# Reading a minibinder interface on a pyridoxamine 5'-phosphate oxidase-like domain

Our target is a pyridoxamine 5'-phosphate oxidase-like domain-containing protein from Eubacteriales. The site combines several strands and their adjoining loops with a helical stretch alongside.

The target sequence: MDLKEHFNQIMGESVNMALATGVAAGPNVRVVTFAYSPEKPGRVFFTTFNGSRKTKEFAENPRVACMPLPESPEADVQVRLFGRVQKSDVGMDEVVALIARKFPGGADTVKEGGPMMDIYEVCVDEAYVAVGMNPDEKIAF

The starting binder, 65 residues long: MSKKEIRELIRKIFALAARLHERWTGDDTGEPTEEGLEIQREILEAARRSPDIRFAVRYAAQSMR

Predicted structure:
């Protein structure tokens, strides 16, 4: 399995990612539920409540780092993403569909929460994949 | 749990999350009510039995931070 295949597998299987911001007050980090499609390479979608604290941090500095959380302690592939966050032009129906691919039972939740959410995306500038004990390797979309 | 019961709990989860989100943003400074605490217990108990409720709790909580 080549590095791009590993990348797409992790991005399709992991439900959650750590999302780190860097503002003047110092770094901050939290977990977000995310969606990704290989048909929209380099665009990582997530939702958050309207006016949440992270959206104020994005307005101050849109540069972020992301890491999908491992699905098990035996996971041996790590993906790290660096990019800029912005509001997304995709619709909630697409986000619901992408989340349902990862977790079919999540569709009702994402749909029910939709009226309270804004959709954001990370426009990925750099992505790194590390397999086992090998060093990080940068991939292209 | 039936699909109807799951959807009703999802609605309760987001209703609770909206109140908590307002408190974090300074819009609502009220203390938790007994009704709110009972809803939290119901939600947590359901999350033990339902992966769908577990996902909903996590999704809502993450969206506030």
């Amino acid at each position: 399995m080549d590095l791009k295949e590993h990348f797409n597998q992790i991005m399709g299987e992991s439900v959650n990612m750590a999302l780190a911001t860097g503002v003047a007050a110092g770094p901050n980090v939290r977990v977000v539920t995310f969606a990704y499609s290989p048909e929209k390479p380099g665009r990582v979608f997530f939702t958050t409540f309207n006016g949440s604290r992270k959206t104020k941090e994005f307005a101050e500095n849109p540069r972020v780092a992301c890491m999908p959380l491992p699905e098990s302690p035996e996971a041996d592939v790590q993906v790290r993403l660096f990019g800029r966050v912005q509001k997304s032009d995709v619709g909630m129906d697409e986000v619901v569909a992408l989340i349902a691919r990862k977790f079919p039972g999540g569709a009702d939740t994402v749909k029910e929460g939709g009226p309270m959410m804004d959709i954001y995306e990370v426009c990925v500038d750099e992505a790194y994949v590390a397999v086992g004990m090998n060093p990080d390797e940068k991939i292209a979309f | 749990m039936s699909k109807k019961e799951i959807r009703e709990l999802i609605r309760k989860i987001f209703a609770l999350a909206a109140r908590l989100h307002e408190r974090w943003t300074g819009d609502d400074t009220g203390e938790p009510t007994e009704e709110g605490l009972e809803i939290q217990r119901e939600i947590l108990e359901a999350a033990r039995r339902s992966p769908d409720i577990r996902f909903a709790v996590r999704y809502a909580a993450q969206s506030m931070r």

The binder meets this site with its first and third helices. Every structure and effect we discuss comes from computation, and none has been confirmed by experiment. In each round, a script makes substitutions in the binder, and we compare the result with the running best.

## 1. Positions 18, 25 and 63

We begin with glycine in place of Ala18, isoleucine in place of Thr25 and alanine in place of Ser63. Ala18 and Thr25, in helix 1, graze the target's Met116 and Gly51, respectively. Ser63, in helix 3, lies against the target's Thr48, Phe49 and Met117, and makes backbone hydrogen bonds with Thr48, Phe49 and Lys54.

The predicted effect is negative, so we keep the starting design. Ile25 reaches the target's Ser52, and Ala63 retains the hydrogen bonds but leaves Met117. The binder's Phe55 also loses the target's Thr33, so looser packing along helix 3 may be responsible.

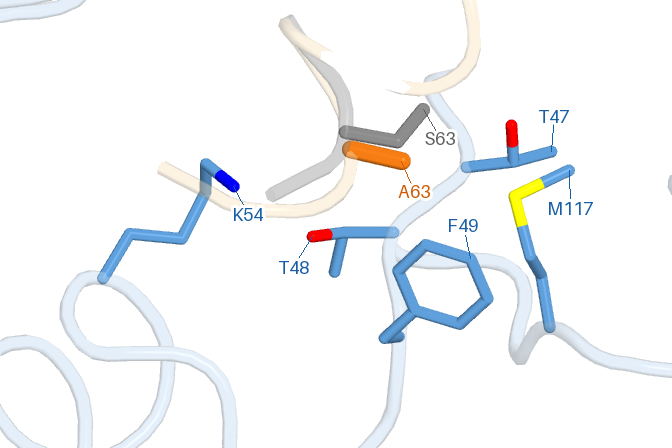
Alanine in place of Ser63 near the target's Thr48, Phe49, Lys54 and Met117, with the old side chain gray, the new one orange and target residues blue. These views use one predicted model apiece and draw its polar contacts as dashes; the text goes by what most predictions agree on, which may be fewer bonds.

## 2. Positions 11, 14 and 65

Next come lysine in place of Arg11, methionine in place of Phe14 and glutamine in place of Arg65. Arg11 forms a salt bridge with the target's Glu112, and Phe14 spreads across its Phe49, Thr109, Glu112, Gly113 and Met116. The terminal Arg65 brushes the target's Arg30, Arg53 and Lys54.

This combination is predicted to strengthen binding and becomes the running best. Lys11 touches Glu112 without the salt bridge, Met14 contacts just Glu112 and Met116, and Gln65 settles against Arg30. Removing a positive charge beside basic target residues plausibly helps, though we cannot separate the contributions.

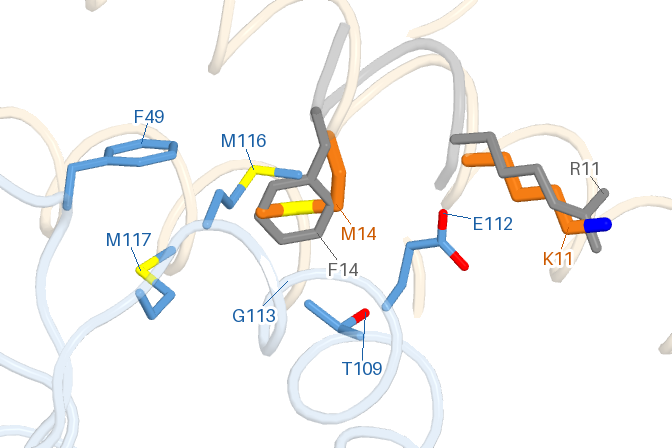
Methionine in place of Phe14 and lysine in place of Arg11, with the target's Phe49, Glu112 and Met116.

## 3. Positions 2, 18 and 63

Now we try threonine in place of Ser2, glycine in place of Ala18 and alanine in place of Ser63. Ser2 has no stable target contact, Ala18 skims the target's Phe49 and Met116, and Ser63 packs against Phe49 and Met117.

Predicted binding weakens sharply, and the variant is dropped. Ala63 keeps the serine's contacts, Gly18 skims only Phe49, and the binder's Gln62 loses a hydrogen bond to the target's Asn16. These small shifts do not explain so large a loss.

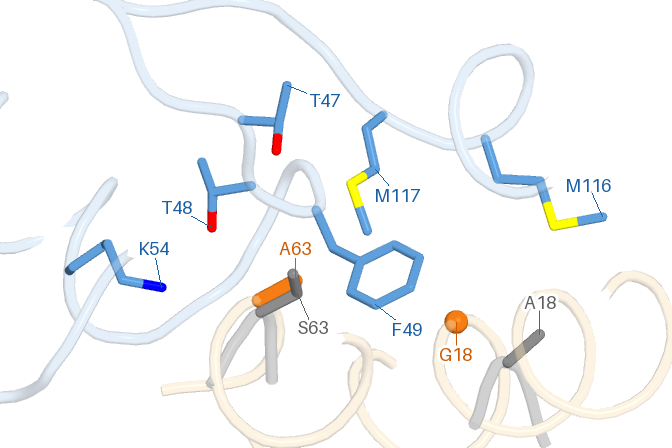
Alanine in place of Ser63 and glycine in place of Ala18, with the target's Phe49, Met116 and Met117.

## 4. Positions 11, 14 and 59

Here we put arginine in place of Lys11, glutamine in place of Met14 and isoleucine in place of Tyr59. Lys11 and Met14 both touch the target's Glu112, and Met14 also meets Met116. Tyr59, in helix 3, nestles among the target's Thr33, Thr109, Val110 and Met117 and hydrogen bonds to Thr47.

The predicted effect is strongly negative, and we discard the set. No reliable bound arrangement emerges. Isoleucine has neither tyrosine's reach nor its hydroxyl, making it a likely culprit, although polar Gln14 could contribute.

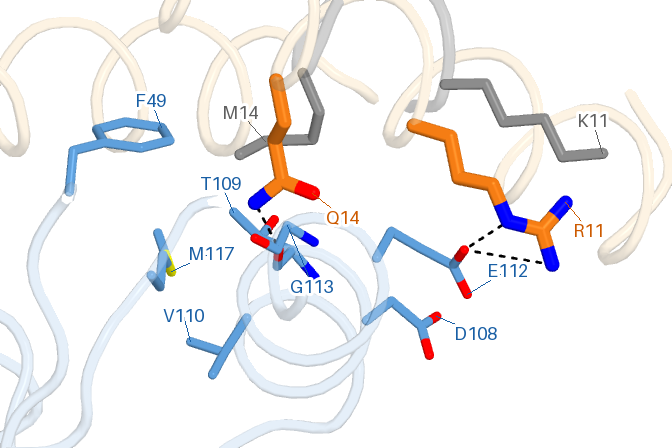
Glutamine in place of Met14 and arginine in place of Lys11, with the target's Thr109, Glu112 and Gly113.

## 5. Positions 7, 43 and 63

This round brings lysine in place of Arg7, alanine in place of Ile43 and alanine in place of Ser63. Arg7 makes a salt bridge with the target's Asp108, Ile43 sits in helix 2 off the interface, and Ser63 still rests on the target's Phe49 and Met117.

Together they are predicted to strengthen binding, giving a new running best. Lys7 touches Asp108 without the salt bridge, Ala63 preserves the backbone hydrogen bonds and packing, and the binder's Met14 loses the target's Met116. The serine hydroxyl appears dispensable, but the contacts leave the gain unexplained.

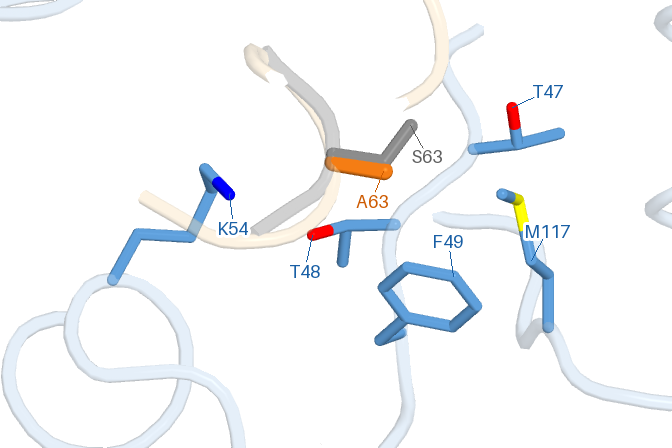
Alanine in place of Ser63, with the target's Thr48, Phe49, Lys54 and Met117.

## 6. Positions 51 and 52

At the start of helix 3, we try serine in place of Pro51 and glutamine in place of Asp52. These rest against the target's Phe103 and Gly105, respectively.

The pair is predicted to weaken binding and is left behind. Gln52 still meets Gly105, but Ser51 hardly reaches Phe103. Proline probably offers that ring a better nonpolar surface, and both original residues are well suited to starting a helix.

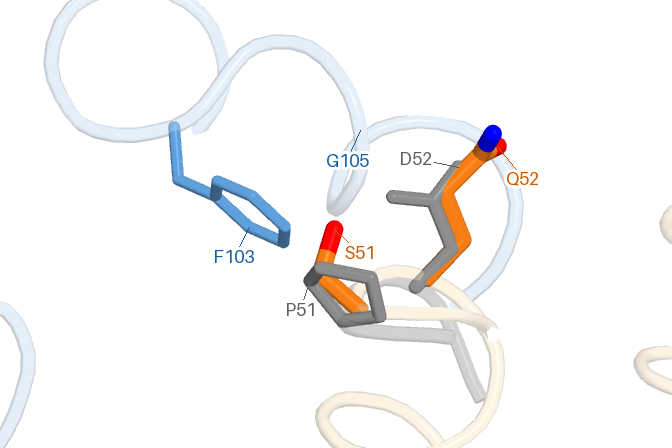
Glutamine in place of Asp52 and serine in place of Pro51, with the target's Phe103 and Gly105.

## 7. Positions 56, 60 and 62

Further along, we put valine in place of Ala56, proline in place of Ala60 and glutamate in place of Gln62. Ala56 sits against the target's Thr109, Ala60 grazes Phe49, and Gln62 touches Val31 and hydrogen bonds to Thr33.

The predicted effect is large and negative, so nothing carries forward. The complex has no dependable placement. Proline may disrupt the middle of helix 3, while glutamate lacks glutamine's side-chain hydrogen bond donor.

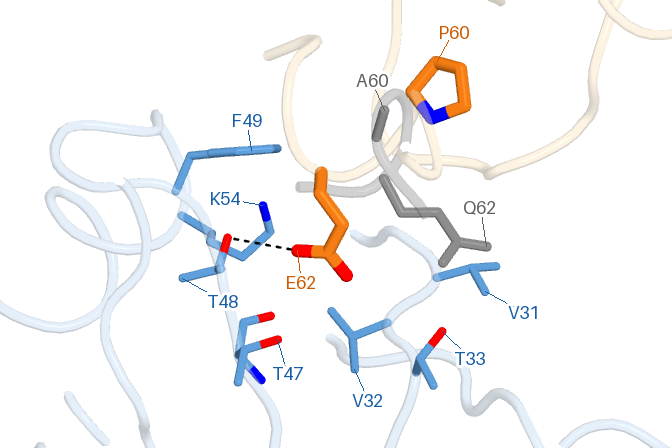
Glutamate in place of Gln62 and proline in place of Ala60, with the target's Val31, Thr33 and Phe49.

## 8. Positions 17, 56 and 63

Consider leucine in place of Ala17, leucine in place of Ala56 and histidine in place of Ala63. Ala17 and Ala63 both contact the target's Phe49, while Ala56 meets Thr109.

These are predicted to weaken binding greatly, and the running best stands. The binder cannot be placed with confidence. Each substitution adds bulk where a methyl group already reaches the target, which suggests crowding.

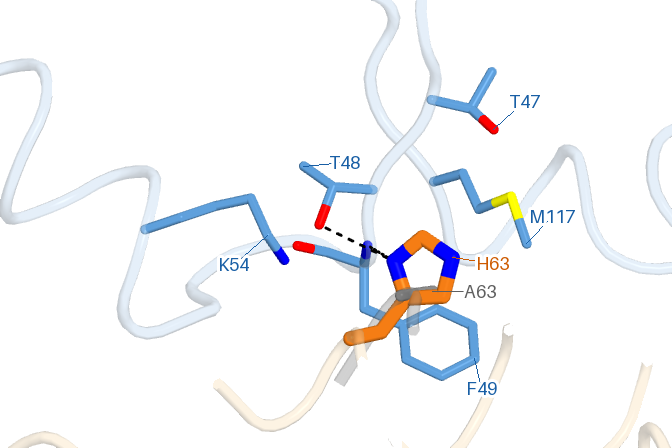
Histidine in place of Ala63, with the target's Thr48, Phe49, Lys54 and Met117.

## 9. Positions 10, 14 and 18

In helix 1, we try phenylalanine in place of Ile10, asparagine in place of Met14 and leucine in place of Ala18. Ile10 lies along the target's Asp108, Thr109 and Glu112. Met14 touches Glu112, and Ala18 touches Met116.

Predicted binding falls steeply, and we set the variant aside. Its position on the target is uncertain. The larger side chains may hold the helix away, and asparagine is a short, polar substitute for methionine.

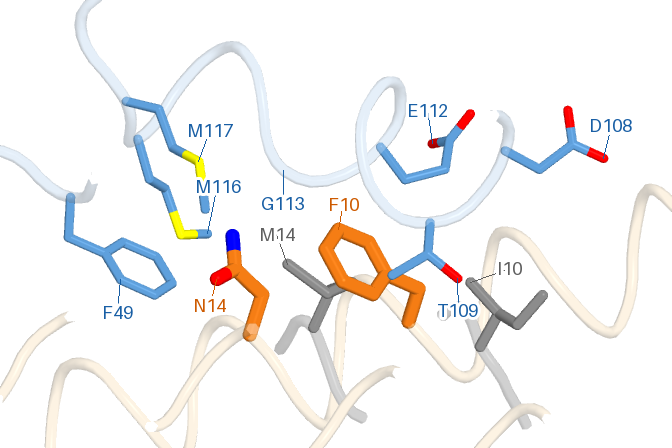
Asparagine in place of Met14 and phenylalanine in place of Ile10, with the target's Asp108, Thr109, Glu112 and Met116.

## 10. Positions 11, 62 and 65

Now take tyrosine in place of Lys11, alanine in place of Gln62 and lysine in place of Gln65. The outgoing residues contact the target's Glu112, its Val31 and Thr33, and its Arg30, respectively.

The predicted effect is heavily negative, and none is kept. We get no trustworthy complex. The set removes a positive charge near Glu112, adds one near Arg30 and deletes the amide that bonds to Thr33, any of which could hurt.

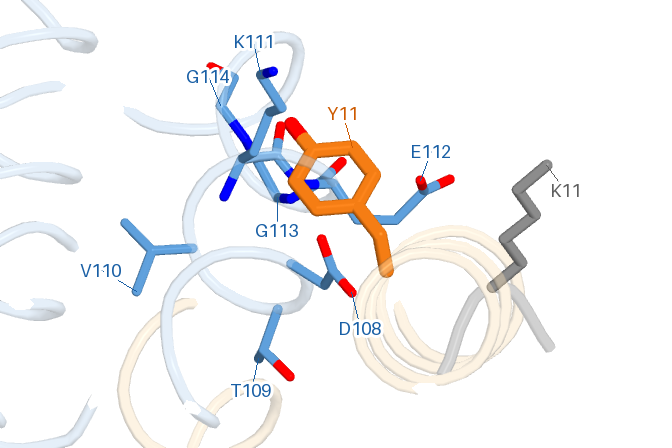
Tyrosine in place of Lys11, overlaid on the earlier design's pose, with the target's Asp108 through Gly114.

## 11. Positions 7, 52 and 62

We turn to asparagine in place of Lys7, histidine in place of Asp52 and glycine in place of Gln62. Lys7 meets the target's Asp108, Asp52 meets Gly105, and Gln62 engages Val31 and Thr33.

Binding is predicted to weaken substantially, so the running best stays. His52 keeps Gly105, but Asn7 scarcely reaches Asp108, which the binder's Ile10 also leaves. Gly62 makes only a backbone hydrogen bond to the target's Lys54. Both helices seem to lose some grip.

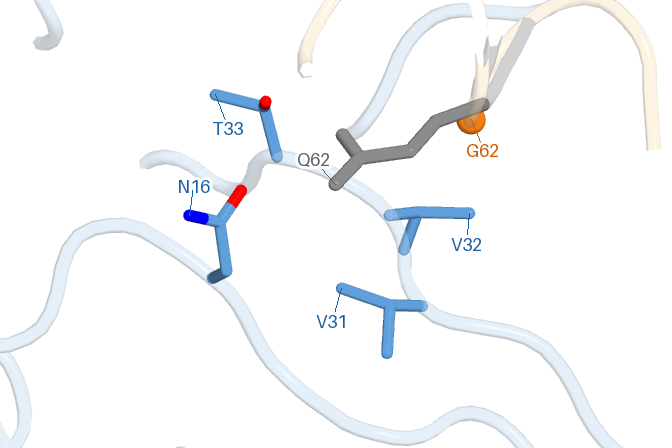
Glycine in place of Gln62, with the target's Asn16, Val31, Val32 and Thr33.

## 12. Positions 56 and 65

Here we have glutamine in place of Ala56, which faces the target's Thr109, and tyrosine in place of Gln65, which rests on its Arg30.

The pair is predicted to weaken binding severely and is rejected. No convincing bound arrangement appears. Valine, leucine and glutamine at position 56 have all accompanied large losses, suggesting little room there, though none was tested alone.

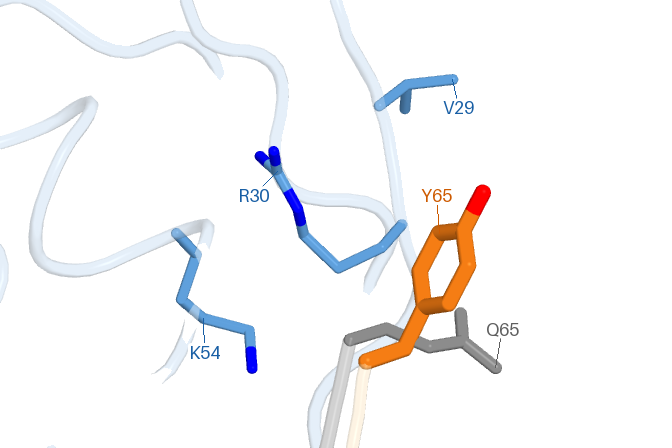
Tyrosine in place of Gln65, with the target's Val29, Arg30 and Lys54.

## 13. Positions 18 and 36

Next is glycine in place of Ala18, which contacts the target's Met116, with glutamate in place of Gly36, a helix 2 residue off the interface.

The predicted effect is positive, and this becomes the running best. Gly18 only brushes the target's Phe49 and Met116, while the binder's Met14 regains Met116. Glu36 makes no stable target contact but may steady its helix. Since Gly18 also appeared in losing sets, we cannot call it generally helpful.

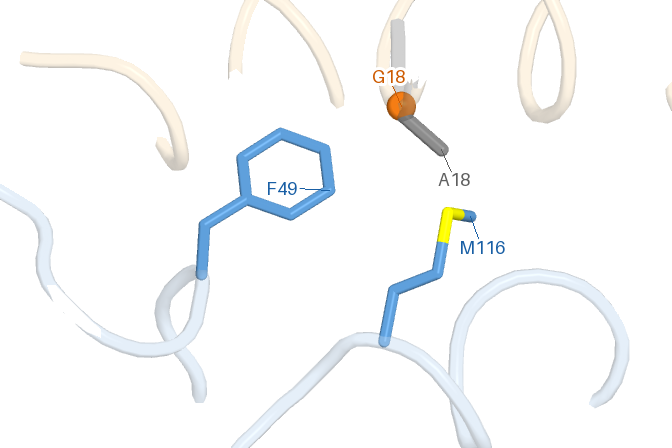
Glycine in place of Ala18, with the target's Phe49 and Met116.

## 14. Positions 7 and 55

We now put glutamate in place of Lys7 and isoleucine in place of Phe55. Lys7 touches the target's Asp108, while Phe55 sits among its Val15, Thr33, Phe103, Gly106, Thr109 and Val110.

Predicted binding is much weaker, and both are discarded. Glu7 brings a negative charge close to Asp108, and Ile55 retains only Phe103. The binder's Met14, Pro51 and Asp52 lose contacts too. Repulsion and an underfilled pocket are both plausible causes.

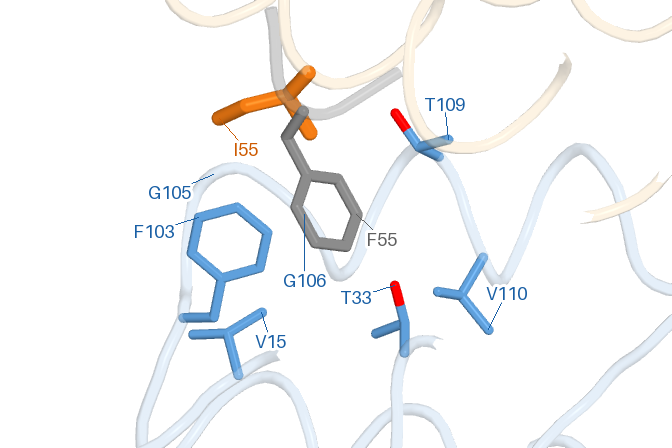
Isoleucine in place of Phe55, with the target's Val15, Thr33, Phe103, Thr109 and Val110.

## 15. Positions 15, 49 and 58

This round has proline in place of Ala15, threonine in place of Arg49 and asparagine in place of Arg58, one in each helix. None of the originals holds a steady target contact.

The predicted effect is about neutral, so we keep the running best. Pro15 grazes the target's Glu112 and Met116, and the binder's Met14 trades Met116 for Gly113. These positions probably contribute little directly, although proline remains a risk within a helix.

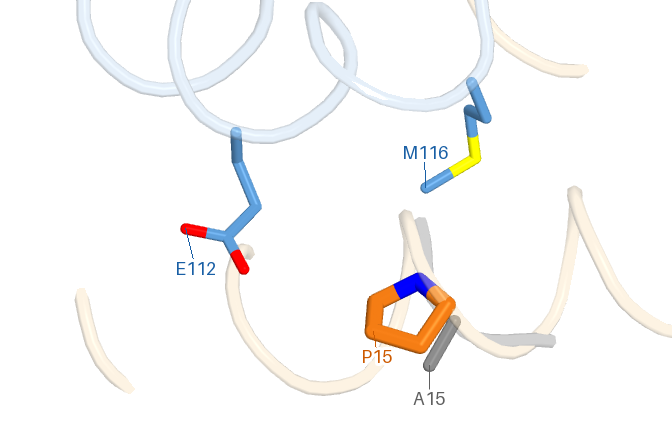
Proline in place of Ala15, with the target's Glu112 and Met116.

## 16. Positions 29 and 50

In the binder's loops, we try lysine in place of Thr29 and asparagine in place of Ser50. Neither original engages the target.

Predicted binding is essentially unchanged, and the pair is not adopted. The new residues also stay off the interface, which likely explains the tolerance, although the binder's Pro51 loses the target's Phe103.

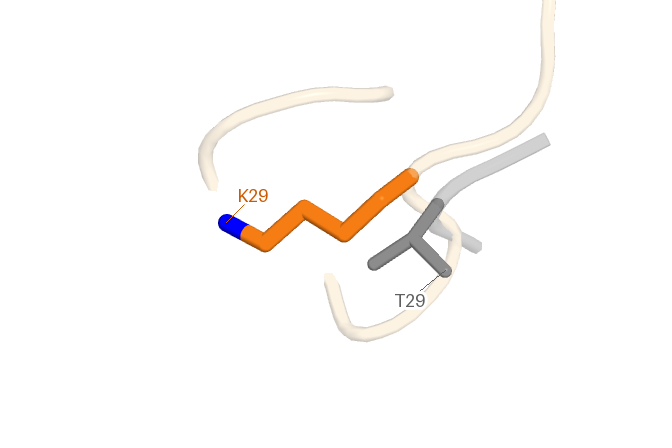
Lysine in place of Thr29, with no target residue close enough to draw.

## 17. Positions 2, 24 and 32

Here we put threonine in place of Ser2, serine in place of Trp24 and phenylalanine in place of Pro32. Trp24 belongs to helix 1 and the others to loops, all without lasting target contacts.

The predicted effect is again roughly neutral, and the running best holds. The replacements gain no contacts, and the binder's Gln62 loses its hydrogen bond to the target's Asn16. That bond seems not to be decisive by itself.

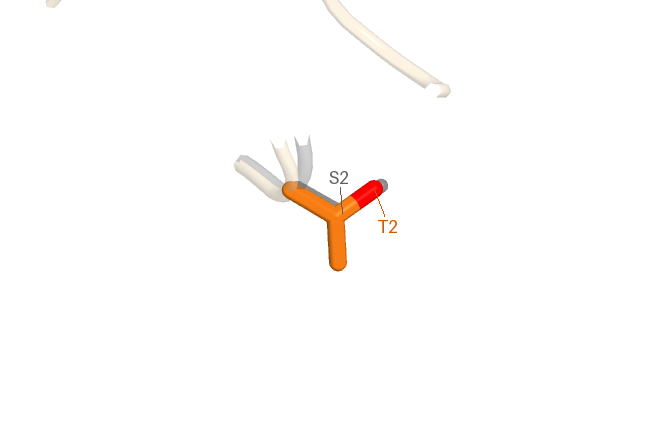
Threonine in place of Ser2, with no target residue close enough to draw.

## What this target wants

The best design overall comes from round 13 and carries the substitutions of rounds 2, 5 and 13. Its interface is confidently modelled, and it is predicted to bind far more strongly than the start.

The final binder: MSKKEIKELIKKIMALAGRLHERWTGDDTGEPTEEELEIQREALEAARRSPDIRFAVRYAAQAMQ

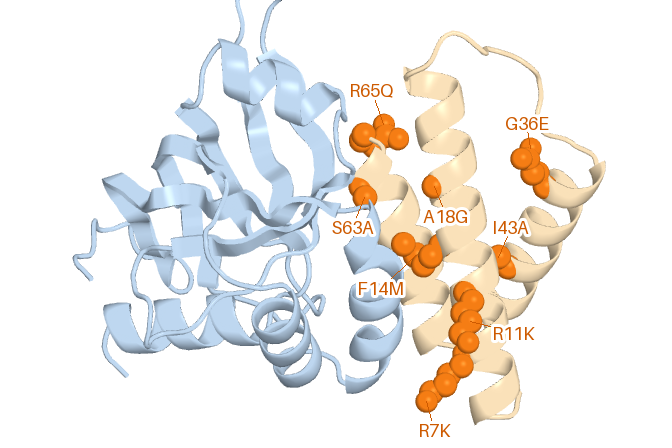
The whole final complex, with the target pale blue, the binder pale orange and side chains that differ from the start as orange spheres.

Because substitutions came in groups, our advice rests on patterns. In binder helix 3, the predictions favor aromatic anchors: Phe55 in the pocket around the target's Val15, Phe103 and Val110, and Tyr59 bonding to its Thr47. They favor a neutral amide at position 62 for the target's Thr33, and a small residue at 63, whose backbone bonds to the target's Thr48, Phe49 and Lys54. The binder's Pro51 and Asp52 look worth keeping, as does an uncharged glutamine at 65 beside the target's Arg30.

In binder helix 1, the predictions favor lysines at 7 and 11 facing the target's Asp108 and Glu112, with nonpolar side chains at 10 and 14. The binder's Ala17, His21 and Met64 gather around the target's Phe49, although His21 and Met64 were never varied.

The predictions argue against added bulk at binder positions 17, 18, 56 and 63, polar amides at 14, proline at 60, and like charges facing the target's Asp108 or Arg30. They also disfavor giving up the aromatic rings at binder positions 55 and 59 or the amide at 62.